Mutating a minibinder against a Myxococcota DUF4398 protein

The target was a DUF4398 domain-containing protein from Myxococcota.

Target sequence: MTSRLHILFFALCGLASSACGNDARNDAVLFLDRVQQLDLDAPIQERERLVASLASLPLTSEEVQRARDACVEAHRTILEAESLHRSAREALVRAGADEEAMPITERQRIERDIRQSNDAIERSRDLFTRCHRLTRGLETRYRRRRNSAE

Starting binder: VSEKAKELYKKLMKAQEGYPFFRTFIKESYEEVVENEGSEDGEEAEKRLIKIFELALDIFDLE

Folding the sequences together gives this model.
Amino acid sequence: MTSRLHILFFALCGLASSACGNDARNDAVLFLDRVQQLDLDAPIQERERLVASLASLPLTSEEVQRARDACVEAHRTILEAESLHRSAREALVRAGADEEAMPITERQRIERDIRQSNDAIERSRDLFTRCHRLTRGLETRYRRRRNSAE
Amino acid sequence: VSEKAKELYKKLMKAQEGYPFFRTFIKESYEEVVENEGSEDGEEAEKRLIKIFELALDIFDLE
């Protein structure tokens, strides 16, 4: 690999190396702008779309990828909890309006859904703590330094 | 609202401390009944609320 093709390949790697520091900052800006759009008060379907958009960001920096992955996991976990809650809530409302006794299998499903929803909420607390810590680290390293360069 | 509904509300809110989805559901359901208190629809709504709250409390206490 010492031909003209080899030289061209190394020149492309040199350009990529020259951009790697800028790549981390550019990745952090993309991630920070996208993660700030997530609103826990928004409808489930909108949040699912935004989480998918966050997950699909074309990031090359491993540091920024770790922050993205942590925040995606946190948001998907709370969306899971909310989906399980909605299923159980709808069944409870139906049971309140129904004169017939609830079948044991339906009661067991509601119990499982509530337990799994609450378990996901508990898991989400540590996941959001990690997401926020990594996000703040990127803000400190890349956004504020950029503003102070002038 | 009846004393029964108030008692169930208090127990459920304590049992679901730290779990915002079910706490919001419990609170909004209870407040709807309070807002319709004194009407014919409010009496039926309170009966359904008590049934829902009793079922939910039994489920949460089995954790």
């Amino acid at each position: 690999m010492t031909s003209r093709l080899h030289i061209l390949f190394f020149a492309l790697c040199g350009l990529a190396s020259s951009a790697c520091g800028n790549d981390a900052r550019n990745d952090a800006v993309l991630f920070l702008d996208r993660v700030q759009q997530l609103d826990l008060d928004a409808p489930i379907q909108e949040r699912e779309r935004l989480v998918a958009s966050l997950a699909s960001l074309p990031l090359t920096s491993e540091e920024v990828q770790r922050a993205r992955d942590a925040c995606v996991e946190a948001h998907r976990t709370i969306l899971e909890a909310e989906s399980l809650h909605r299923s159980a809530r709808e069944a409870l409302v139906r049971a309140g309006a129904d004169e017939e006794a609830m079948p044991i299998t339906e009661r067991q499903r509601i119990e499982r859904d509530i337990r799994q929803s609450n378990d996901a909420i508990e898991r989400s607390r540590d996941l959001f703590t990690r997401c926020h810590r990594l996000t703040r680290g990127l803000e400190t390293r890349y956004r504020r330094r950029r503003n102070s360069a002038e | 609202v009846s004393e029964k509904a108030k008692e169930l509300y208090k127990k459920l809110m304590k049992a679901q401390e730290g779990y915002p989805f079910f706490r919001t559901f419990i609170k909004e359901s209870y407040e709807e009944v309070v807002e319709n208190e004194g009407s014919e629809d409010g009496e039926e709504a309170e009966k359904r609320l008590i049934k829902i709250f009793e079922l939910a409390l039994d489920i949460f206490d089995l954790e």

All structures and binding effects described here were computed rather than measured.

The first trial was G18D+F22I+R23Y+A56L. The binder's Gly18 hydrogen-bonded through its backbone to target Arg125, Phe22 lay against target His85 and Ile114, Ala56 grazed target Leu92, and Arg23 had no lasting partner. Predicted affinity increased, making this the best design so far. Asp18 kept the backbone bond, Ile22 only brushed the target, and Tyr23 stayed uninvolved. Leu56 now packed against Leu92, while binder Phe25 gained His85 and Leu92. Better burial of Leu92 may have helped, though no mutation was tested alone.

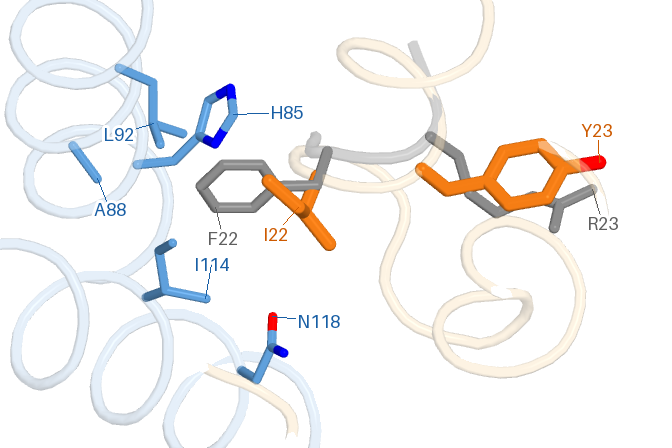
F22I and R23Y with target His85, Leu92 and Asn118; old side chains are gray, new ones orange and target residues blue. Dashes in these pictures mark polar contacts in a single prediction; only those that persist from model to model count as bonds in the text.

Next came Q16K+P20A+R48K+I59M. Gln16 had hydrogen-bonded to target Asn118, while Pro20 rested on target Ile121, Arg48 on Gly96 and Ala97, and Ile59 on Ile110 and Glu111. The variant ranked far lower and was discarded. It had no reliable pose from which to read contacts, but losing proline's rigidity near the start of the second helix may have contributed.

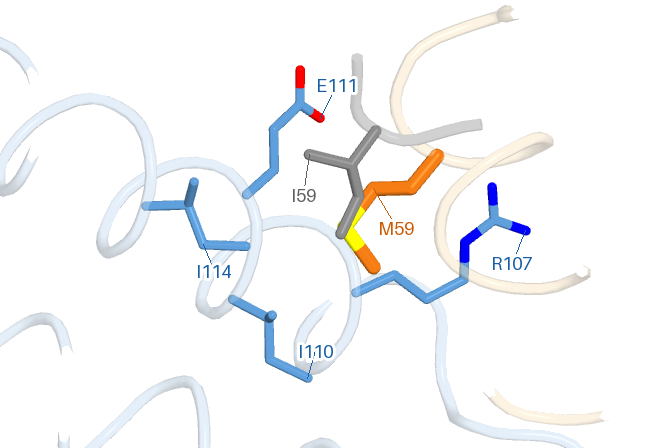
I59M with target Ile110, Glu111 and Ile114.

K51L+I52M+L56F altered the binder's third helix, where Lys51 hydrogen-bonded to the backbone of target Ala95 and Asp98, and Ile52 and Leu56 shared target Leu92. Predicted affinity fell sharply, and the binder's placement became uncertain. Leucine cannot replace lysine's side-chain hydrogen bonds, and phenylalanine might have crowded Leu92.

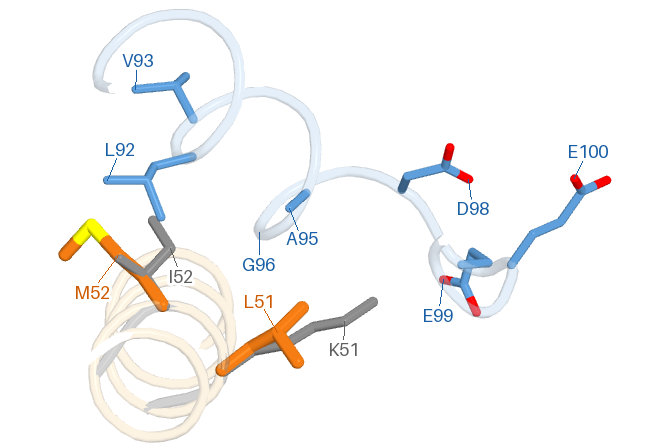
K51L and I52M, overlaid on the earlier pose, with target Leu92, Ala95 and Asp98.

In L8K+F21L+I22L, Leu8 had no steady contact, Phe21 spanned target Ile78, Ala81, Glu82, His85 and Ile121, and Ile22 sat at the fringe. This variant was predicted to bind better and became the best design so far. Leu21 retained the same partners except Ile78, Leu22 skimmed target His85 and Ile114, and Lys8 stayed clear. The smaller leucine may have fitted more comfortably, but the contacts did not explain the gain.

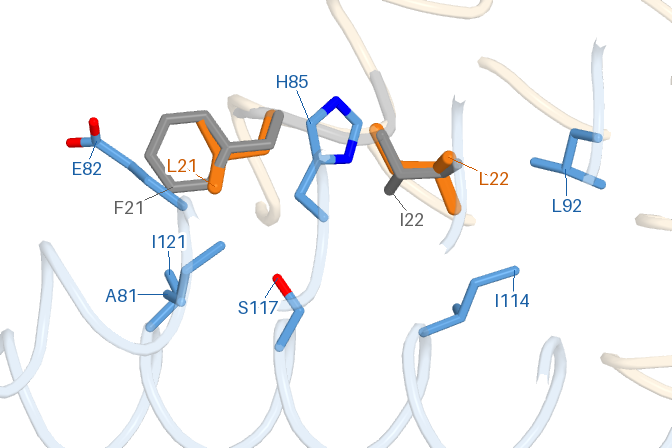
F21L and I22L with target Ala81, Glu82, His85 and Ile121.

L22Y+I52N+I59W+F60L was built on that design. Leu22 was peripheral, whereas Ile52 covered target Leu92 and Gly96, Ile59 met target Glu111, and Phe60 covered target Ile114. It ranked much lower, with no convincing pose. Polar asparagine probably suited Leu92 poorly, and the bulky tryptophan may have added strain.

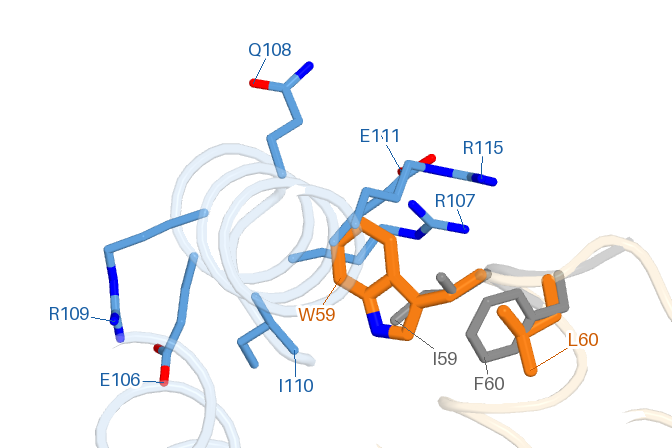
I59W and F60L, overlaid on the earlier pose, with target Arg107, Glu111 and Arg115.

The sixth trial, L21F+F25I+L55P, changed Leu21 beside target His85, Phe25 against target Arg89, Leu92 and Val93, and Leu55 against target Leu92 and Met102. Predicted affinity decreased steeply, and no dependable complex emerged. Phe21 had been accommodated earlier, so the likelier causes were a helix-breaking proline and the loss of Phe25's broad ring.

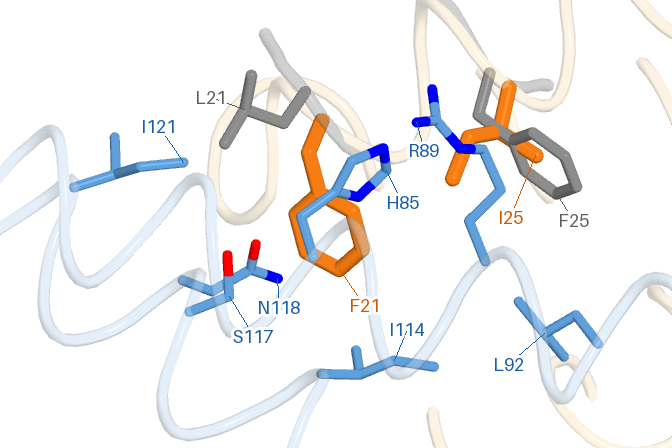
L21F and F25I, overlaid on the earlier pose, with target His85, Arg89 and Leu92.

L21N+L22M+F60V replaced Leu21, packed near target Ala81 and Ile121, its lightly engaged neighbor Leu22, and Phe60 on target Ile114. The result was predicted to bind far worse, and its pose was unresolved. Asparagine and valine both offered less nonpolar surface, which could have weakened packing on the two target isoleucines.

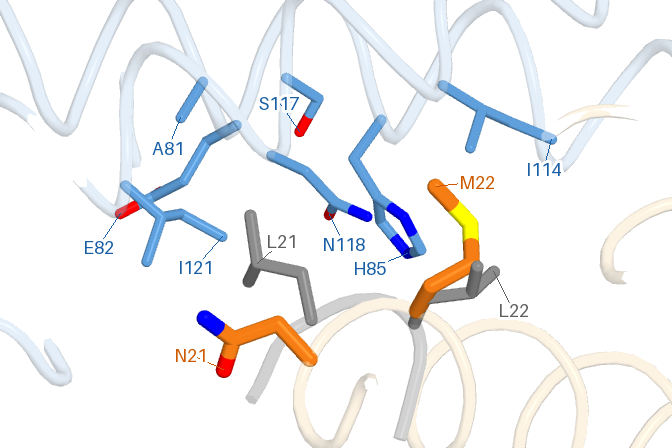
L21N and L22M, overlaid on the earlier pose, with target His85, Ile114 and Ile121.

L21S+I52H+L56Y+I59E exchanged aliphatic residues that touched the target at Ile121 (Leu21), Leu92 (Ile52 and Leu56) and Glu111 (Ile59). The ranking dropped a long way, without a trustworthy structure. Polar groups would be costly to bury here, and Glu59 may have been repelled by Glu111.

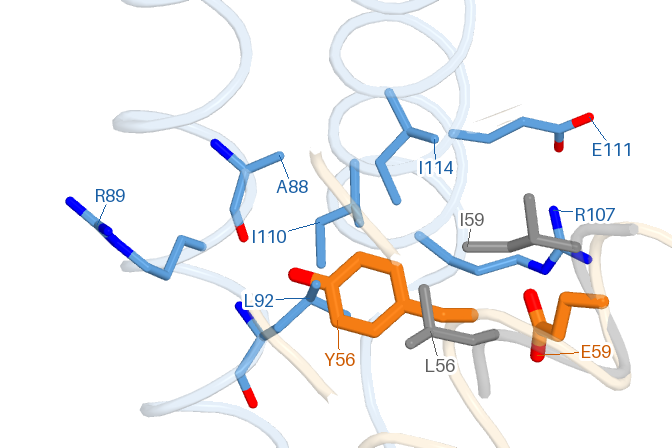
I59E and L56Y, overlaid on the earlier pose, with target Leu92, Ile110 and Glu111.

With L21N+F25Y+K51Y+I59Q, the contacts at stake included Leu21 with target His85, Phe25 with target Val93, Lys51 with the target backbone, and Ile59 with target Glu111. Predicted affinity was much reduced and the docking was ambiguous. Asn21 was again a suspect, though tyrosine might also have struggled to reproduce Lys51's hydrogen bonds.

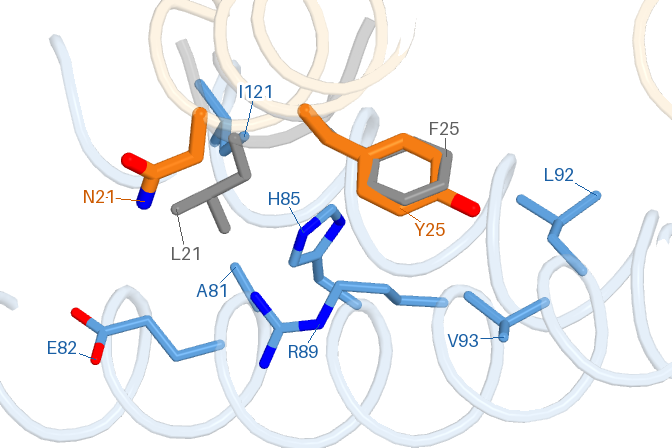
L21N and F25Y, overlaid on the earlier pose, with target His85, Arg89 and Val93.

The tenth trial was L21Q+L55V+L56Y. Leu21 sat against target His85 and Ile121, and both other leucines against target Leu92. It ranked far below the best design so far and could not be placed reliably. Glutamine added polarity, while valine is shorter and less comfortable in a helix, so both patches may have suffered.

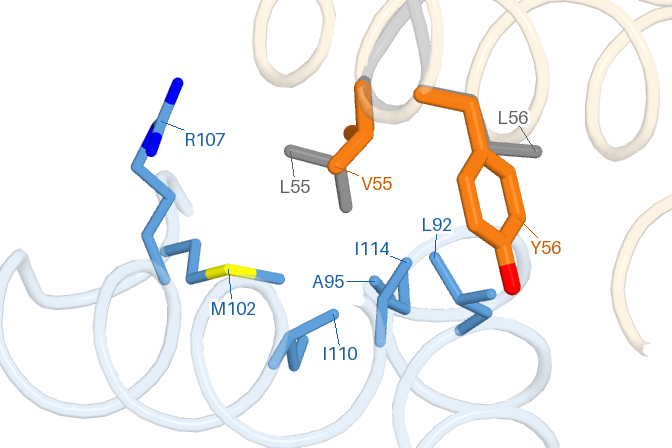
L55V and L56Y, overlaid on the earlier pose, with target Leu92, Met102 and Ile110.

Q16N+Y19Q+I59K involved Gln16's bond to target Asn118, Ile59's packing on target Glu111, and Tyr19, which lay across target Asn118, Ile121 and Glu122 and hydrogen-bonded to that glutamate. Much weaker binding was predicted, with no settled pose. Glutamine could hardly match the ring's packing, and any attraction between Lys59 and Glu111 apparently did not compensate.

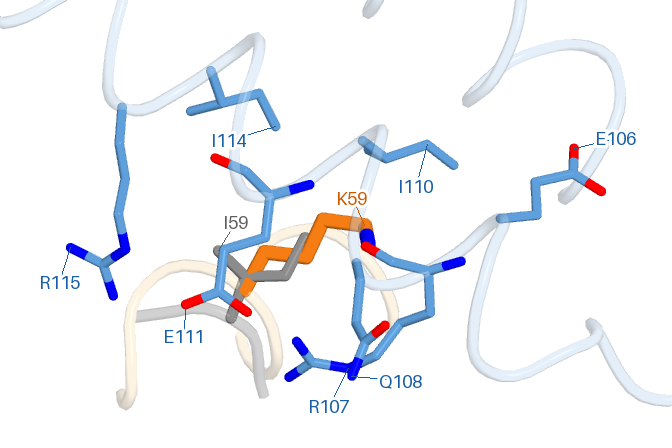
I59K, overlaid on the earlier pose, with target Arg107, Glu111 and Arg115.

F25L+K51R+L55D+D58E changed Phe25 and Leu55 around target Leu92, Lys51 at target Ala95 and Asp98, and Asp58, which formed a salt bridge with target Arg107. Predicted affinity decreased greatly, leaving the geometry in doubt. The charges at 51 and 58 were conserved, so the most obvious liability was an aspartate facing hydrophobic target Leu92 and Met102.

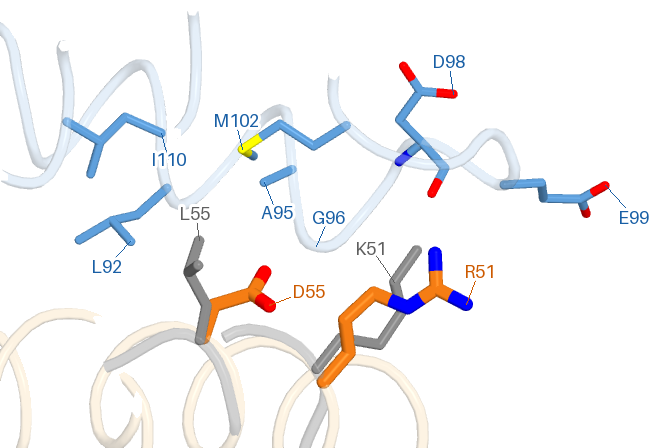
K51R and L55D, overlaid on the earlier pose, with target Leu92, Asp98 and Met102.

Then came L22F+K51A+L55A+D58N, affecting the marginal Leu22, Lys51's bonds to the target backbone, Leu55's contact with target Met102, and Asp58's pairing with target Arg107. This ranked far lower and lacked a credible pose. Phe22 had been present at the start, so stripping the third helix of packing and charge seemed the likelier cause.

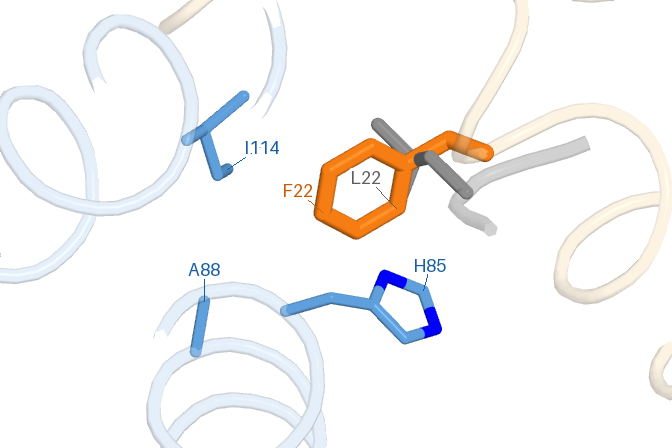
L22F with target His85, Ala88 and Ile114.

In R48Q+L55F+I59M, Arg48 had rested on target Gly96 and Ala97, Leu55 on target Leu92 and Met102, and Ile59 on target Glu111. The variant was predicted to bind much worse, with its position undetermined. Both hydrophobic positions stayed hydrophobic, suggesting that shape mattered too, unless losing Arg48 was responsible.

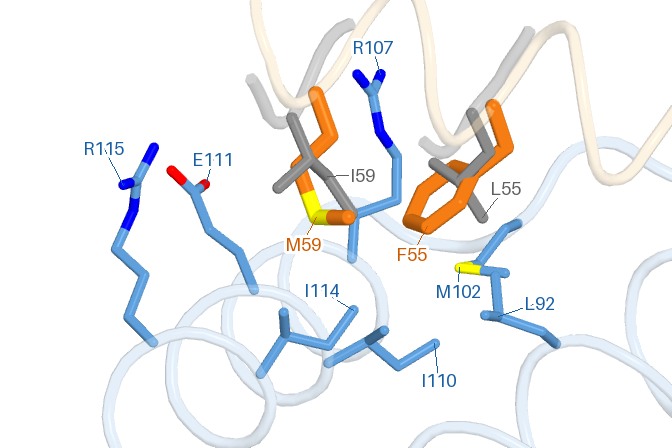
L55F and I59M with target Leu92, Met102 and Glu111.

The fifteenth trial, D18I+P20E+F60N, replaced Asp18, backbone-bonded to target Arg125, Pro20 on target Ile121, and Phe60 on target Ile114. Predicted affinity dropped heavily, and no clear binding mode remained. Glutamate and asparagine were probably poor partners for the isoleucines, and branched Ile18 might have distorted the binder's loop.

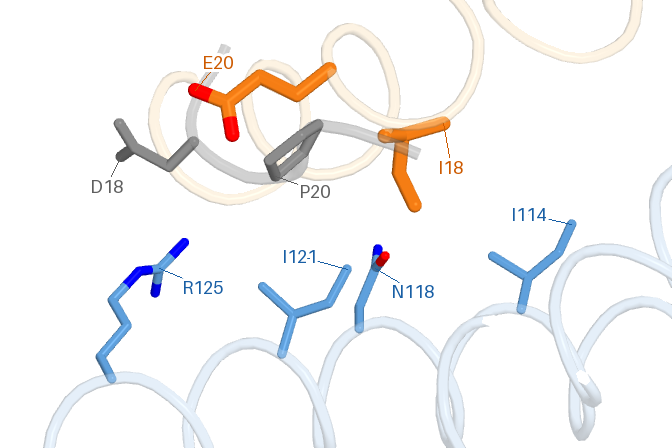
D18I and P20E, overlaid on the earlier pose, with target Ile121 and Arg125.

Q16S+L21M+R48L+K51Q touched both ends of the site: Gln16 and Leu21 near target Asn118 and Ile121, and Arg48 and Lys51 over target Gly96. It ranked much lower, and the modelled complex was unreliable. Serine may have been too short to reach Asn118, and removing positive charge near target Asp98 could also have hurt.

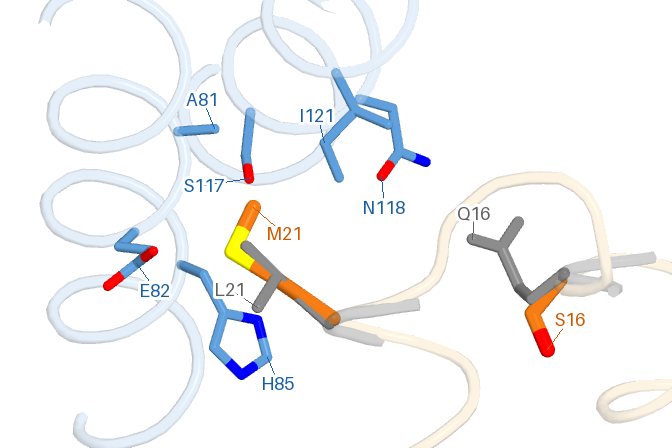
L21M and Q16S, overlaid on the earlier pose, with target His85, Asn118 and Ile121.

D18E+F25M+R48H+L56E substituted Asp18 by target Arg125, Arg48 by target Ala97, and Phe25 and Leu56 on target Leu92. A large decrease in affinity was predicted, without a well-defined pose. Glu56 would have put a charge against Leu92 just as Met25 removed the neighboring ring, a plausible double cost.

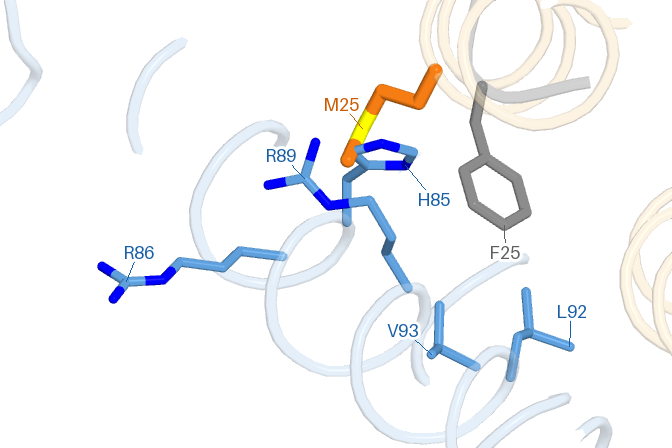
F25M, overlaid on the earlier pose, with target Arg89, Leu92 and Val93.

In Y19H+L21T+K51H, the original residues were Tyr19, bonded to target Glu122, Leu21, packed on target Ile121, and Lys51, bonded to the target backbone. This was predicted to bind far worse, and its orientation was uncertain. Each replacement was shorter, and perhaps fell short of those partners.

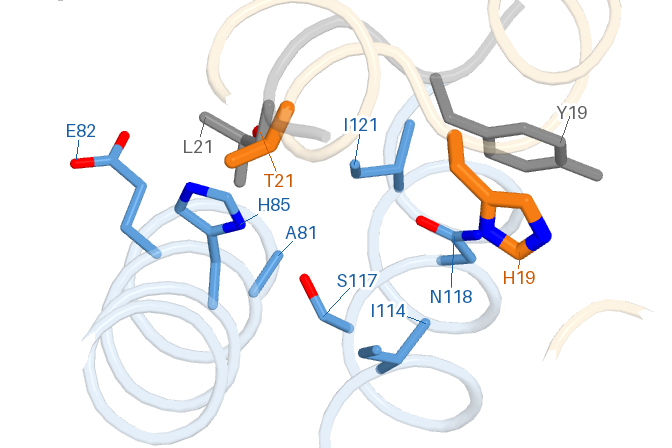
L21T and Y19H, overlaid on the earlier pose, with target His85, Asn118 and Ile121.

D18Q+Y19D+R48Y+D58E changed Asp18 and Tyr19, which held target Arg125 and Glu122, and Arg48 and Asp58, which met target Gly96 and Arg107. The variant ranked far lower, and the binder adopted a different pose. Gln18 and Asp19 had no steady contacts, and Glu58 lay against target His85. Tyr48 packed on target Ser124, Arg125 and Phe128, hydrogen-bonding to Ser124 and the Arg125 backbone. Replacing Tyr19 with an acid beside Glu122 may have undermined the original arrangement.

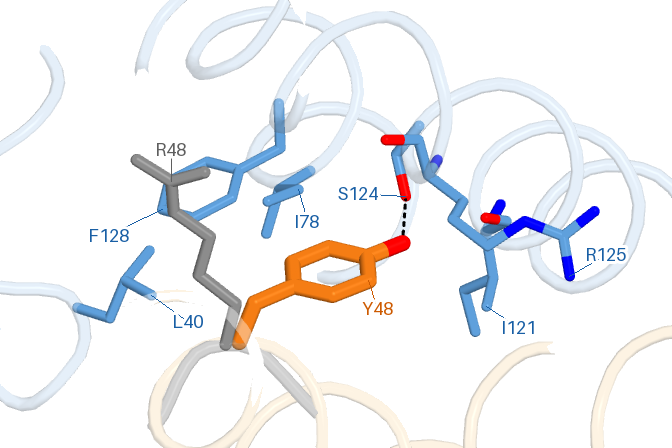
R48Y with target Ser124, Arg125 and Phe128, the old binder overlaid on the new pose.

The best design overall came from the fourth trial and carried L8K+G18D+F21L+F22L+R23Y+A56L. It ranked far higher than the start, with a confidently predicted interface.

Final binder: VSEKAKEKYKKLMKAQEDYPLLYTFIKESYEEVVENEGSEDGEEAEKRLIKIFELLLDIFDLE

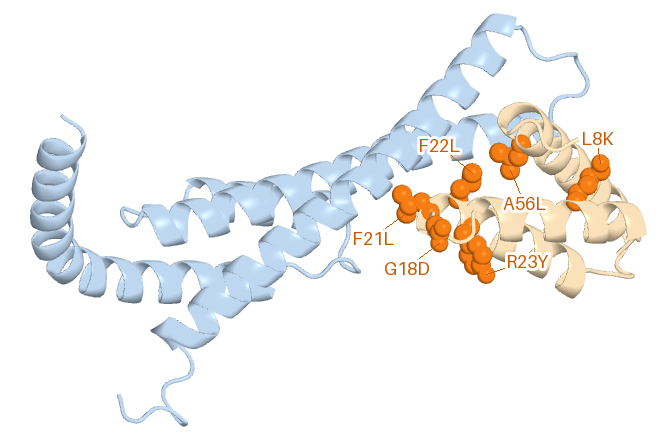
The final complex, with the target pale blue, the binder pale orange and side chains that differ from the start as orange spheres.

For this target, the predictions favored a hydrophobic center: binder Phe25, Ile52, Leu55 and Leu56 around target Leu92, Pro20 and Leu21 on target Ile121, and Ile59 and Phe60 by target Glu111 and Ile114. Position 21 accepted leucine or phenylalanine, and position 22 accommodated phenylalanine, isoleucine or leucine. Around this center, they favored keeping Gln16 for target Asn118, Tyr19's ring and hydroxyl for target Glu122, the backbone bond from position 18 to target Arg125, long basic Arg48 and Lys51 over target Gly96, and acidic Asp58 for target Arg107.

They argued against polar or charged residues in the hydrophobic patches, proline within the third helix, and shortening the hydrogen-bonding side chains. Because mutations always came in groups, these preferences remain inferences, and some rejected substitutions might be harmless alone.